# A nanobody against a DUF4440 domain-containing protein

The surface this nanobody covers on its target, a DUF4440 domain-containing protein, runs along an exposed strand and onto a helix, with acidic loops at its edges. It offers small hydrophobic side chains interspersed with polar and charged ones.

Target sequence: MTDSRDRAALIEHDRRFFDALVAGDAARLGELLADDFLLVGVEDGSVVPRSALLDAVAAGAVTFPAIESFPEEAVVRRIGDVGIVVGRTGMNFVNSDGTGFVAGSRYTHVFAKDSATGWRLVSAQGTRITSADR

Starting nanobody: QVQLQESGGGLVQPGGSLRLSCAASGRTGSNYAASWFRQAPGKEREFVAVALAPSGMTFYADSVQGRFTVSRDDAKNTVYLQMNSLKPEDTAVYYCAIDDLDYPSDDYQYWGQGTQVTVSS

Here is the predicted structure of the unmutated complex.
Amino acid sequence: MTDSRDRAALIEHDRRFFDALVAGDAARLGELLADDFLLVGVEDGSVVPRSALLDAVAAGAVTFPAIESFPEEAVVRRIGDVGIVVGRTGMNFVNSDGTGFVAGSRYTHVFAKDSATGWRLVSAQGTRITSADR
Amino acid sequence: QVQLQESGGGLVQPGGSLRLSCAASGRTGSNYAASWFRQAPGKEREFVAVALAPSGMTFYADSVQGRFTVSRDDAKNTVYLQMNSLKPEDTAVYYCAIDDLDYPSDDYQYWGQGTQVTVSS
């Protein structure tokens, strides 16, 4: 059963996840991820486990310069102790010649709630959104 | 059970190359992360590189980007680290580790014993 408190909590956990990625803060990111967390990469479908993501972020091997999210658009569901957020991210780029483009994704984030630890992100997957308009 | 054994370490001059191997004596699943770490004397163990299976995607620590290449030979159940343009600061014991995604965990389940790499003139 999804109510306004569940929506707010899940959206807040999404925000913390994006903020930790942008900050490159592997410790904070680790607090947000379930032990068995998996990320499916939007570019090639790679399955990235918690271990590899945290190591790569801590080492600077992968960075996220900016992540724009749109929580007012998000579809939020709770089924027992599972929370599901379907949302959108965007990244704005400006080329050296003054032209720009938008890159974004539609994502599904699956959270599990534990009475001891609260919400933790278990699975993240995105589908790339290709803009038809300029 | 998977046991990992690193090999290929040794003494090399600055600018030289070495290729490390990590042979797995058991069977991993199809989905895994295979990482290399290193630990210099008096320092904490640090991440070097990871290869993801089956996609082949890789990530490298900034300190080795462009000089080291991680790869896999699934037929031989072996992961490699090609180290080029070696520097004295690359001197360390190198460890391989595998996170087998068929067995969810918050860290790598299998670790090798390490192989010494020494870069000195």
């Amino acid at each position: 059963m999804t109510d306004s408190r569940d929506r707010a909590a899940l959206i807040e956990h999404d925000r913390r996840f994006f903020d930790a990625l942008v900050a490159g803060d592997a410790a904070r990111l680790g607090e947000l991820l379930a032990d068995d967390f998996l990320l499916v990469g939007v570019e090639d479908g790679s399955v990235v486990p918690r271990s590899a993501l945290l190591d790569a972020v801590a080492a600077g091997a992968v960075t996220f310069p900016a992540i724009e999210s749109f929580p007012e658009e998000a579809v939020v569901r709770r089924i027992g102790d599972v929370g599901i957020v379907v949302g959108r991210t965007g990244m704005n780029f400006v080329n050296s010649d003054g032209t720009g483009f938008v890159a974004g994704s539609r994502y599904t984030h699956v959270f599990a709630k534990d009475s001891a630890t609260g919400w933790r992100l278990v699975s993240a997957q995105g589908t790339r959104i290709t803009s038809a308009d300029r | 059970q998977v046991q990992l054994q690193e090999s290929g370490g040794g003494l090399v001059q600055p600018g030289g190359s070495l290729r490390l191997s990590c042979a797995a004596s058991g069977r991993t699943g199809s989905n895994y992360a295979a990482s290399w770490f290193r630990q210099a004397p008096g320092k904490e163990r640090e991440f070097v590189a990871v290869a993801l299976a089956p996609s082949g995607m890789t990530f490298y620590a900034d300190s080795v980007q462009g000089r080291f290449t991680v790869s896999r030979d699934d037929a031989k159940n072996t992961v490699y680290l090609q180290m080029n343009s070696l520097k004295p600061e690359d001197t360390a014991v190198y460890y391989c580790a595998i996170d087998d995604l068929d067995y969810p965990s918050d860290d790598y389940q299998y670790w090798g014993q390490g192989t010494q790499v020494t870069v000195s003139s």

Every structure and binding outcome here comes from prediction, and none from experiment. Residues are numbered sequentially along each chain, without an antibody numbering scheme. Each round makes one replacement in the running best, the leading design at that point.

## Helix, strand and acidic edge

In round 1, Y108F in CDR3 is predicted to bind the target far more loosely than the starting design. The binder's Tyr108 rests against target Ser51 and hydrogen-bonds to Asp55 on the helix. Phenylalanine keeps the ring but lacks the hydroxyl, and the variant has no reliably modelled placement, which suggests that the hydrogen bond matters. Tyrosine stays.

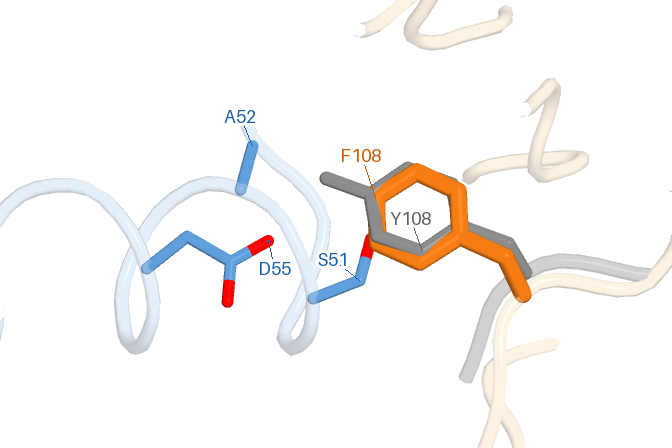
Y108F, overlaid on the earlier design's pose near target Ser51, Ala52 and Asp55, with the old side chain gray, the new one orange and target residues blue. Only one of the repeated predictions is pictured each time, with dashes for its possible hydrogen bonds; some don't hold up in repeat predictions, and the text doesn't count them.

Round 2, L52E in CDR2, is a large predicted setback. The binder's Leu52 lies against Val48 on the target strand, whereas the glutamate variant finds no convincing position. A carboxylate would probably give up water here without gaining a polar partner, and leucine is retained.

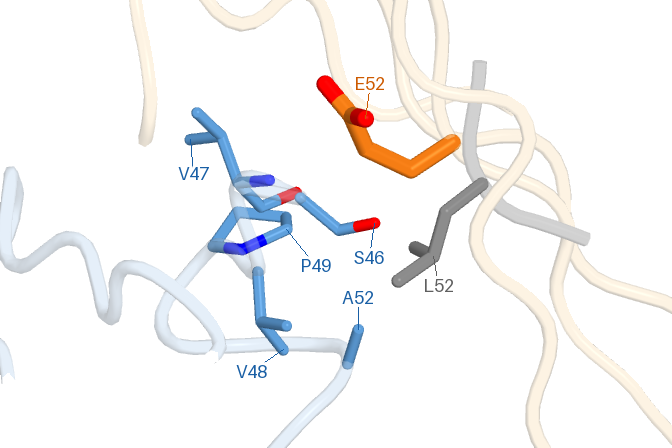
L52E beside the target stretch from Ser46 to Pro49, and Ala52.

With P104I in round 3, the modelled interface binds worse. Pro104 of CDR3 touches target Asp36, and with isoleucine the docking becomes uncertain. Proline, which remains, may help by restricting the loop's shape, though this contact alone does not explain the loss.

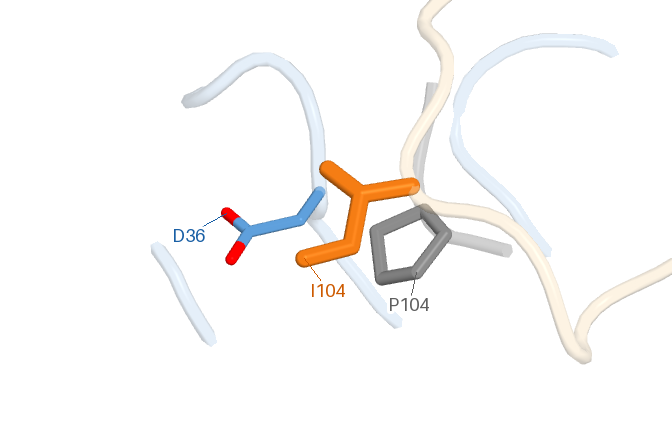
P104I beside target Asp36.

In round 4, D106N is predicted to bind the target more tightly and becomes the running best. Asp106 of CDR3 sits against target Asp35, bringing like charges together. Asparagine keeps that contact without the charge, so relief of repulsion is the likely benefit, even though a backbone hydrogen bond to target Arg50 disappears.

CDR2 adjusts too: Leu52 reaches target Ser46, Ala53 forms a backbone hydrogen bond with Val47, and Ser55 hydrogen-bonds to Asp44. The binder's Phe59 and Leu101 lose touch with target Ala56 and Leu38, respectively.

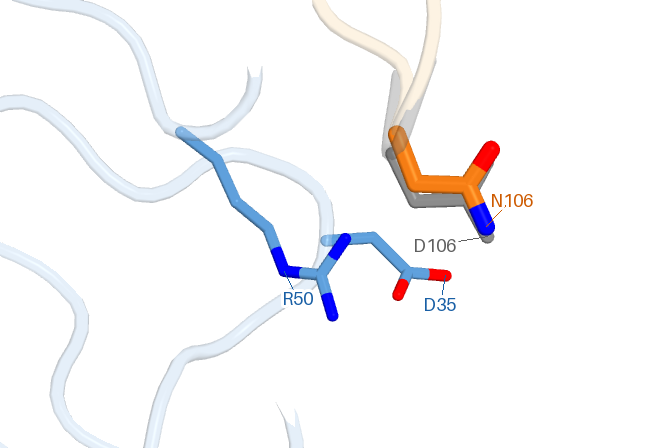
D106N with target Asp35 and Arg50.

## The contacts at Asp55 and Val48

Round 5, Y108I, is computed to be a major setback. Isoleucine offers hydrophobic bulk toward target Ser51 but cannot reproduce tyrosine's hydrogen bond to Asp55. No dependable complex emerges, and Tyr108 stays.

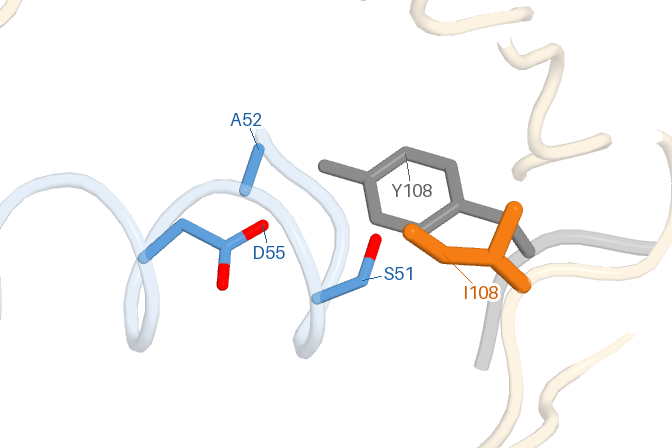
Y108I, overlaid on the earlier pose, with target Ser51, Ala52 and Asp55.

With L52F in round 6, the predicted interface binds much worse. The binder's Leu52 now contacts target Ser46 and Val48, and phenylalanine leaves the binding mode unresolved. Hydrophobicity alone seems insufficient, perhaps because a larger, rigid ring cannot fit where leucine does. The replacement is dropped.

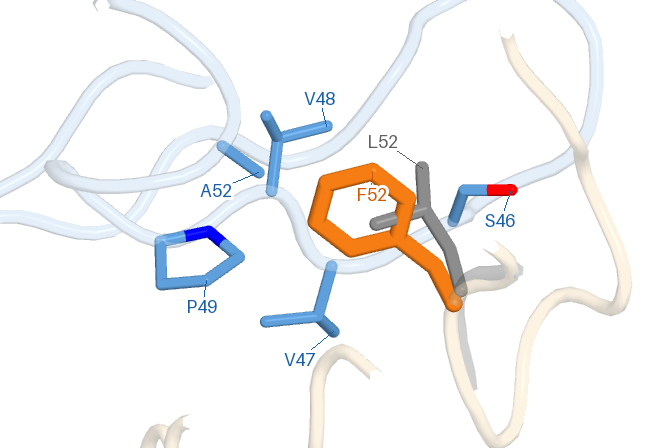
L52F, overlaid on the earlier pose, with target Ser46 through Pro49 and Ala52.

In round 7, L52N is expected to bind far more loosely and is also dropped. Asparagine is close to leucine in size, but it presents a polar amide to target Val48, and the variant cannot be placed with confidence. Taken together, the replacements suggest that this site needs both nonpolar character and a suitable shape.

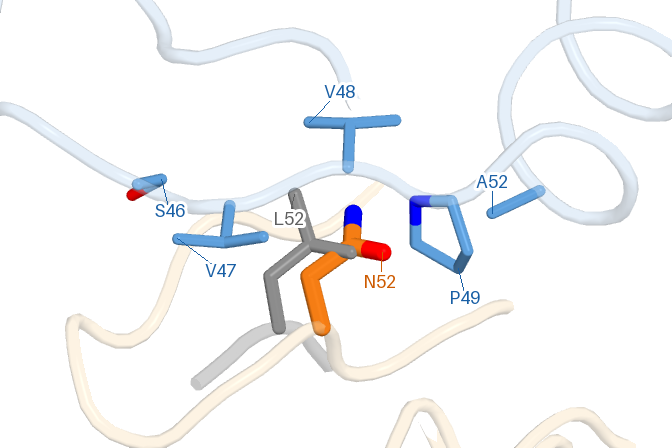
L52N near target Ser46, Val47, Val48, Pro49 and Ala52.

## CDR3 along the loop and helix

Round 8, N106S, is a neutral change in the prediction. Serine touches target Asp35 as asparagine does, and adds backbone hydrogen bonds with Asp35 and Arg50, with no evident benefit. Since either uncharged residue serves, the absence of negative charge appears to be what counts. Asn106 is kept.

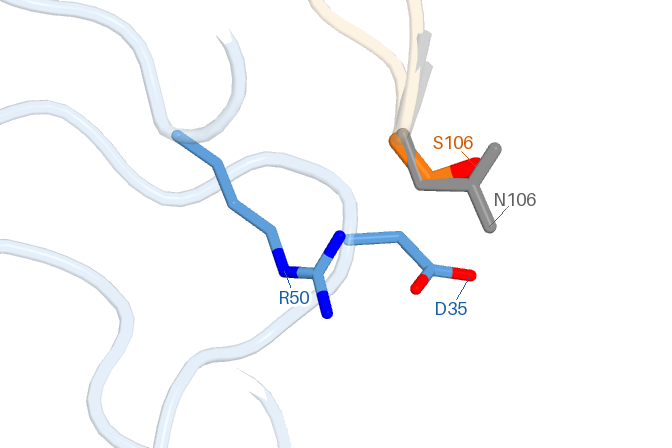
N106S with target Asp35 and Arg50.

With S105G in round 9, the modelled interface binds better, and this variant becomes the running best. The binder's Ser105 only grazes target Asp35, and glycine only grazes Asp35 and Asp36. The larger differences lie elsewhere: binder Asp107 gains a salt bridge with target Arg50 and a contact with Ser51, Phe59 returns to Ala56, and Asn106 leaves Asp35. The gain may come from this rearrangement, though the contacts do not show why replacing serine brings it about.

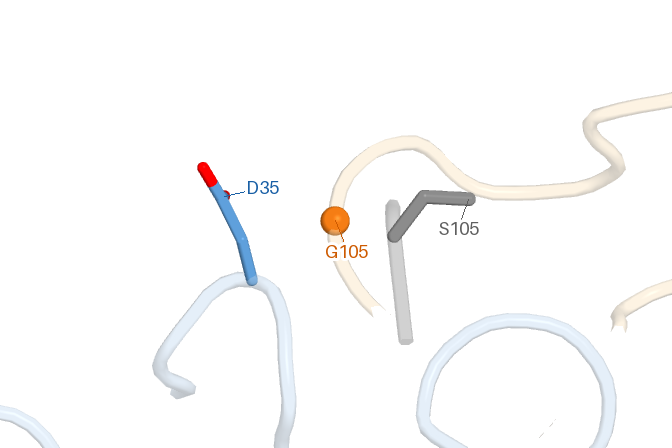
S105G beside target Asp35.

In round 10, Y108G is predicted to bind much more loosely. Glycine removes both the ring against target Ser51 and the hydroxyl that reaches Asp55, leaving no trustworthy arrangement of the complex. Tyrosine stays, and the hydroxyl is a feature that all its substitutes lack.

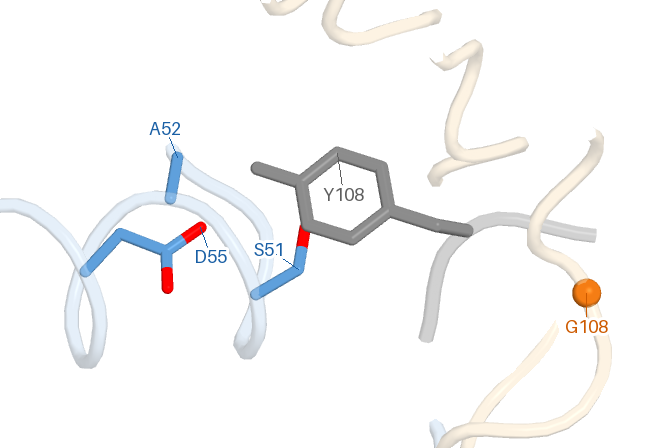
Y108G, overlaid on the earlier pose, with target Ser51, Ala52 and Asp55.

## Polar contacts around Ser46, Arg50 and Ser51

Round 11, S55R in CDR2, makes no real difference to predicted binding. The binder's Ser55 sits against target Ser46, while arginine merely brushes Ser46 and Asp44. It forms no salt bridge, which suggests that a nearby opposite charge is of little use without the geometry to pair. Serine remains.

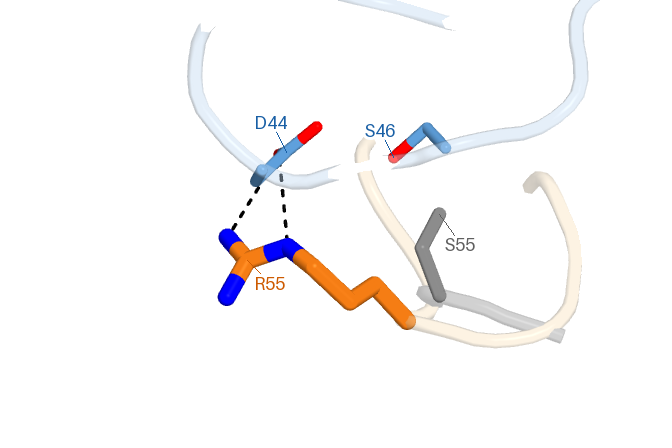
S55R near target Asp44 and Ser46.

With D107L in round 12, the computed interface binds far worse. The binder's Asp107 pairs with target Arg50 and touches Ser51. Leucine cannot supply that charge pairing, the probable reason the variant has no clear docking position, so aspartate is kept. Neighbouring positions thus differ: an acid seems unwelcome at 106, facing Asp35, yet useful at 107, facing Arg50.

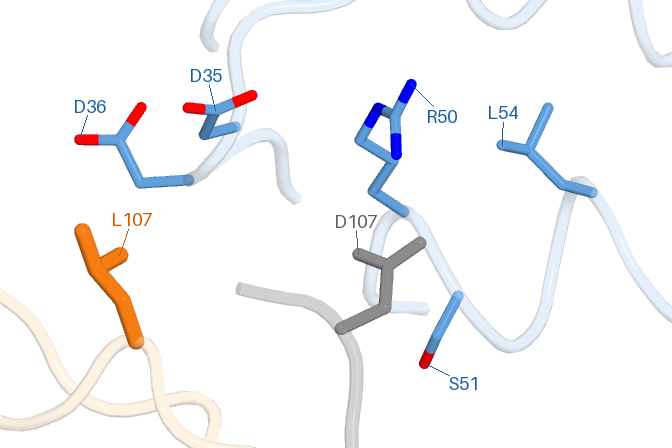
D107L, overlaid on the earlier pose, with target Asp35, Asp36, Arg50, Ser51 and Leu54.

In round 13, D99G is expected to bind the target far more loosely. Asp99 of CDR3 lies against target Pro49 and hydrogen-bonds to Ser51 near the start of the helix. Glycine has no side chain for either role and may also loosen the loop. Its complex is poorly defined, and Asp99 stays.

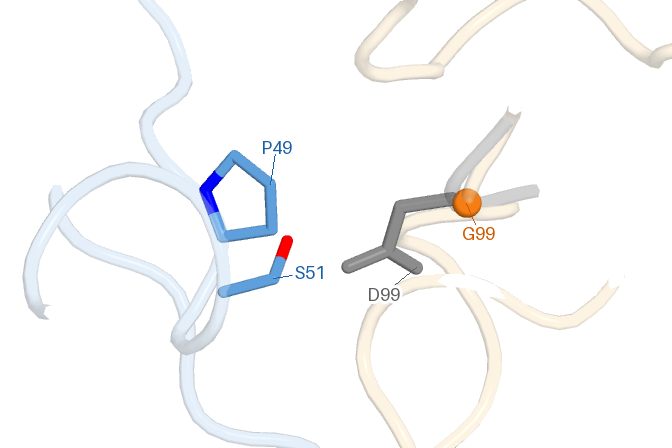
D99G, overlaid on the earlier pose, with target Pro49 and Ser51.

## The strand and its neighbouring loops

Round 14, G105K, is a neutral change by prediction. Where glycine skims target Asp35 and Asp36, lysine makes no lasting contact, and the binder's Met57 loses a contact with target Asp44. Gly105 is retained. Because lysine does about as well, the earlier gain at this position probably does not depend on glycine's small size or flexibility.

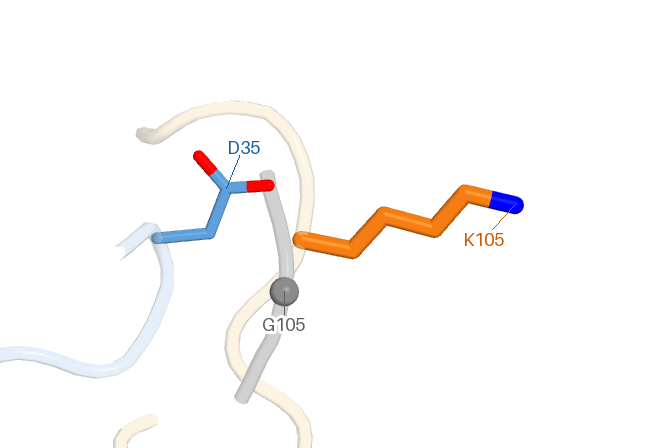
G105K near target Asp35.

With L101R in round 15, the predicted interface binds much worse. Leu101 of CDR3 covers target Val47 and Pro49, a nonpolar patch that would be expected to suit a long, charged side chain poorly. The arginine variant yields no credible binding mode, and leucine remains.

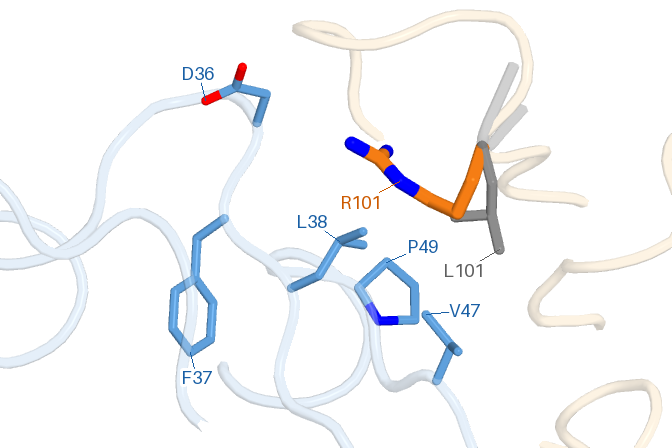
L101R with target Asp36, Phe37, Leu38, Val47 and Pro49.

In round 16, M57K in CDR2 is predicted to bind more tightly and becomes the running best. The binder's Met57 lies against target Asp44 and Ser46. Lysine, similarly long and flexible, preserves the Ser46 contact and forms a salt bridge with Asp44, a plausible source of the gain. Elsewhere, framework Asp62 gains a backbone hydrogen bond with target Ala59 and binder Leu101 regains Leu38, while Asp99 loses its contact with Pro49.

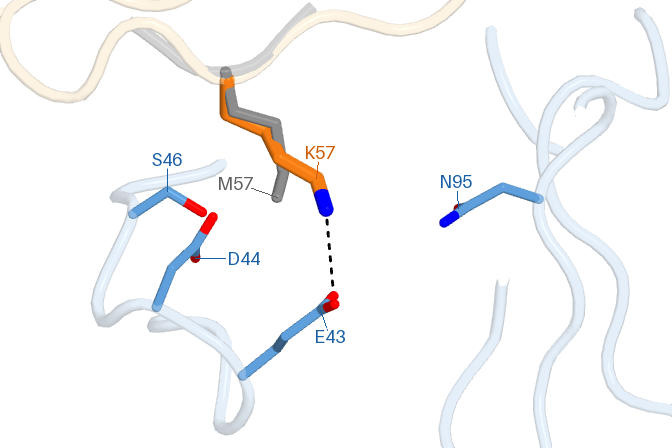
M57K with target Glu43, Asp44, Ser46 and Asn95.

Round 17, L52F on this updated design, is a large predicted setback. The binder's Leu52 still rests on target Val48, and phenylalanine again leaves the placement uncertain. The intervening replacements have apparently not made room for the ring, so leucine stays.

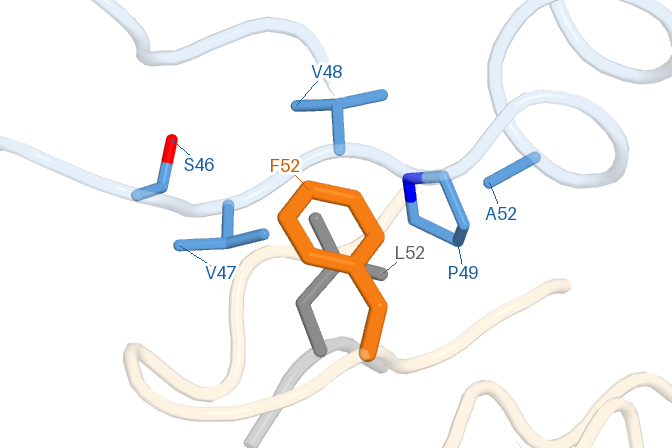
L52F with target Ser46 through Pro49 and Ala52.

## What the target wants from a binder

The best design overall carries D106N, S105G and M57K. It has a confidently modelled interface and is predicted to bind far better than the starting nanobody.

Final nanobody: QVQLQESGGGLVQPGGSLRLSCAASGRTGSNYAASWFRQAPGKEREFVAVALAPSGKTFYADSVQGRFTVSRDDAKNTVYLQMNSLKPEDTAVYYCAIDDLDYPGNDYQYWGQGTQVTVSS

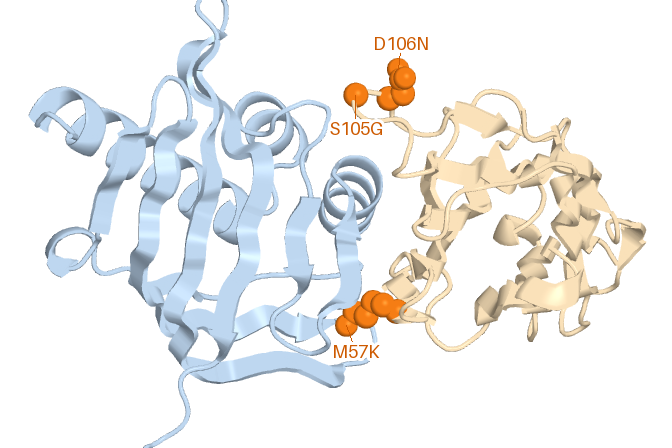
The final complex, with the target pale blue, the binder pale orange and the side chains that differ from the start as orange spheres.

On the target strand, the predictions favor aliphatic side chains: binder Leu52 against Val48, and Leu101 against Leu38, Val47 and Pro49. On the helix they favor specific polar partners, with binder Tyr108 hydrogen-bonding to Asp55, Asp99 to Ser51, and Asp107 pairing with Arg50. The binder's Phe37, Phe47 and Phe59 cover the target from Asp55 to Val62, although their importance is untested.

At the acidic edges, the predictions favor lysine at binder position 57, where it reaches target Asp44, an uncharged asparagine or serine at 106, and proline at 104 against Asp36. Position 105 does better with glycine than serine and accepts lysine, while 55 accepts serine or arginine. Added positive charge brings no predicted gain at those two positions, where it forms no salt bridge.

The changes to avoid, on these predictions, are an acid facing target Asp35, polar or charged side chains at binder position 52 or arginine at 101, an aromatic ring at 52, and the loss of the polar groups at 99, 107 and 108.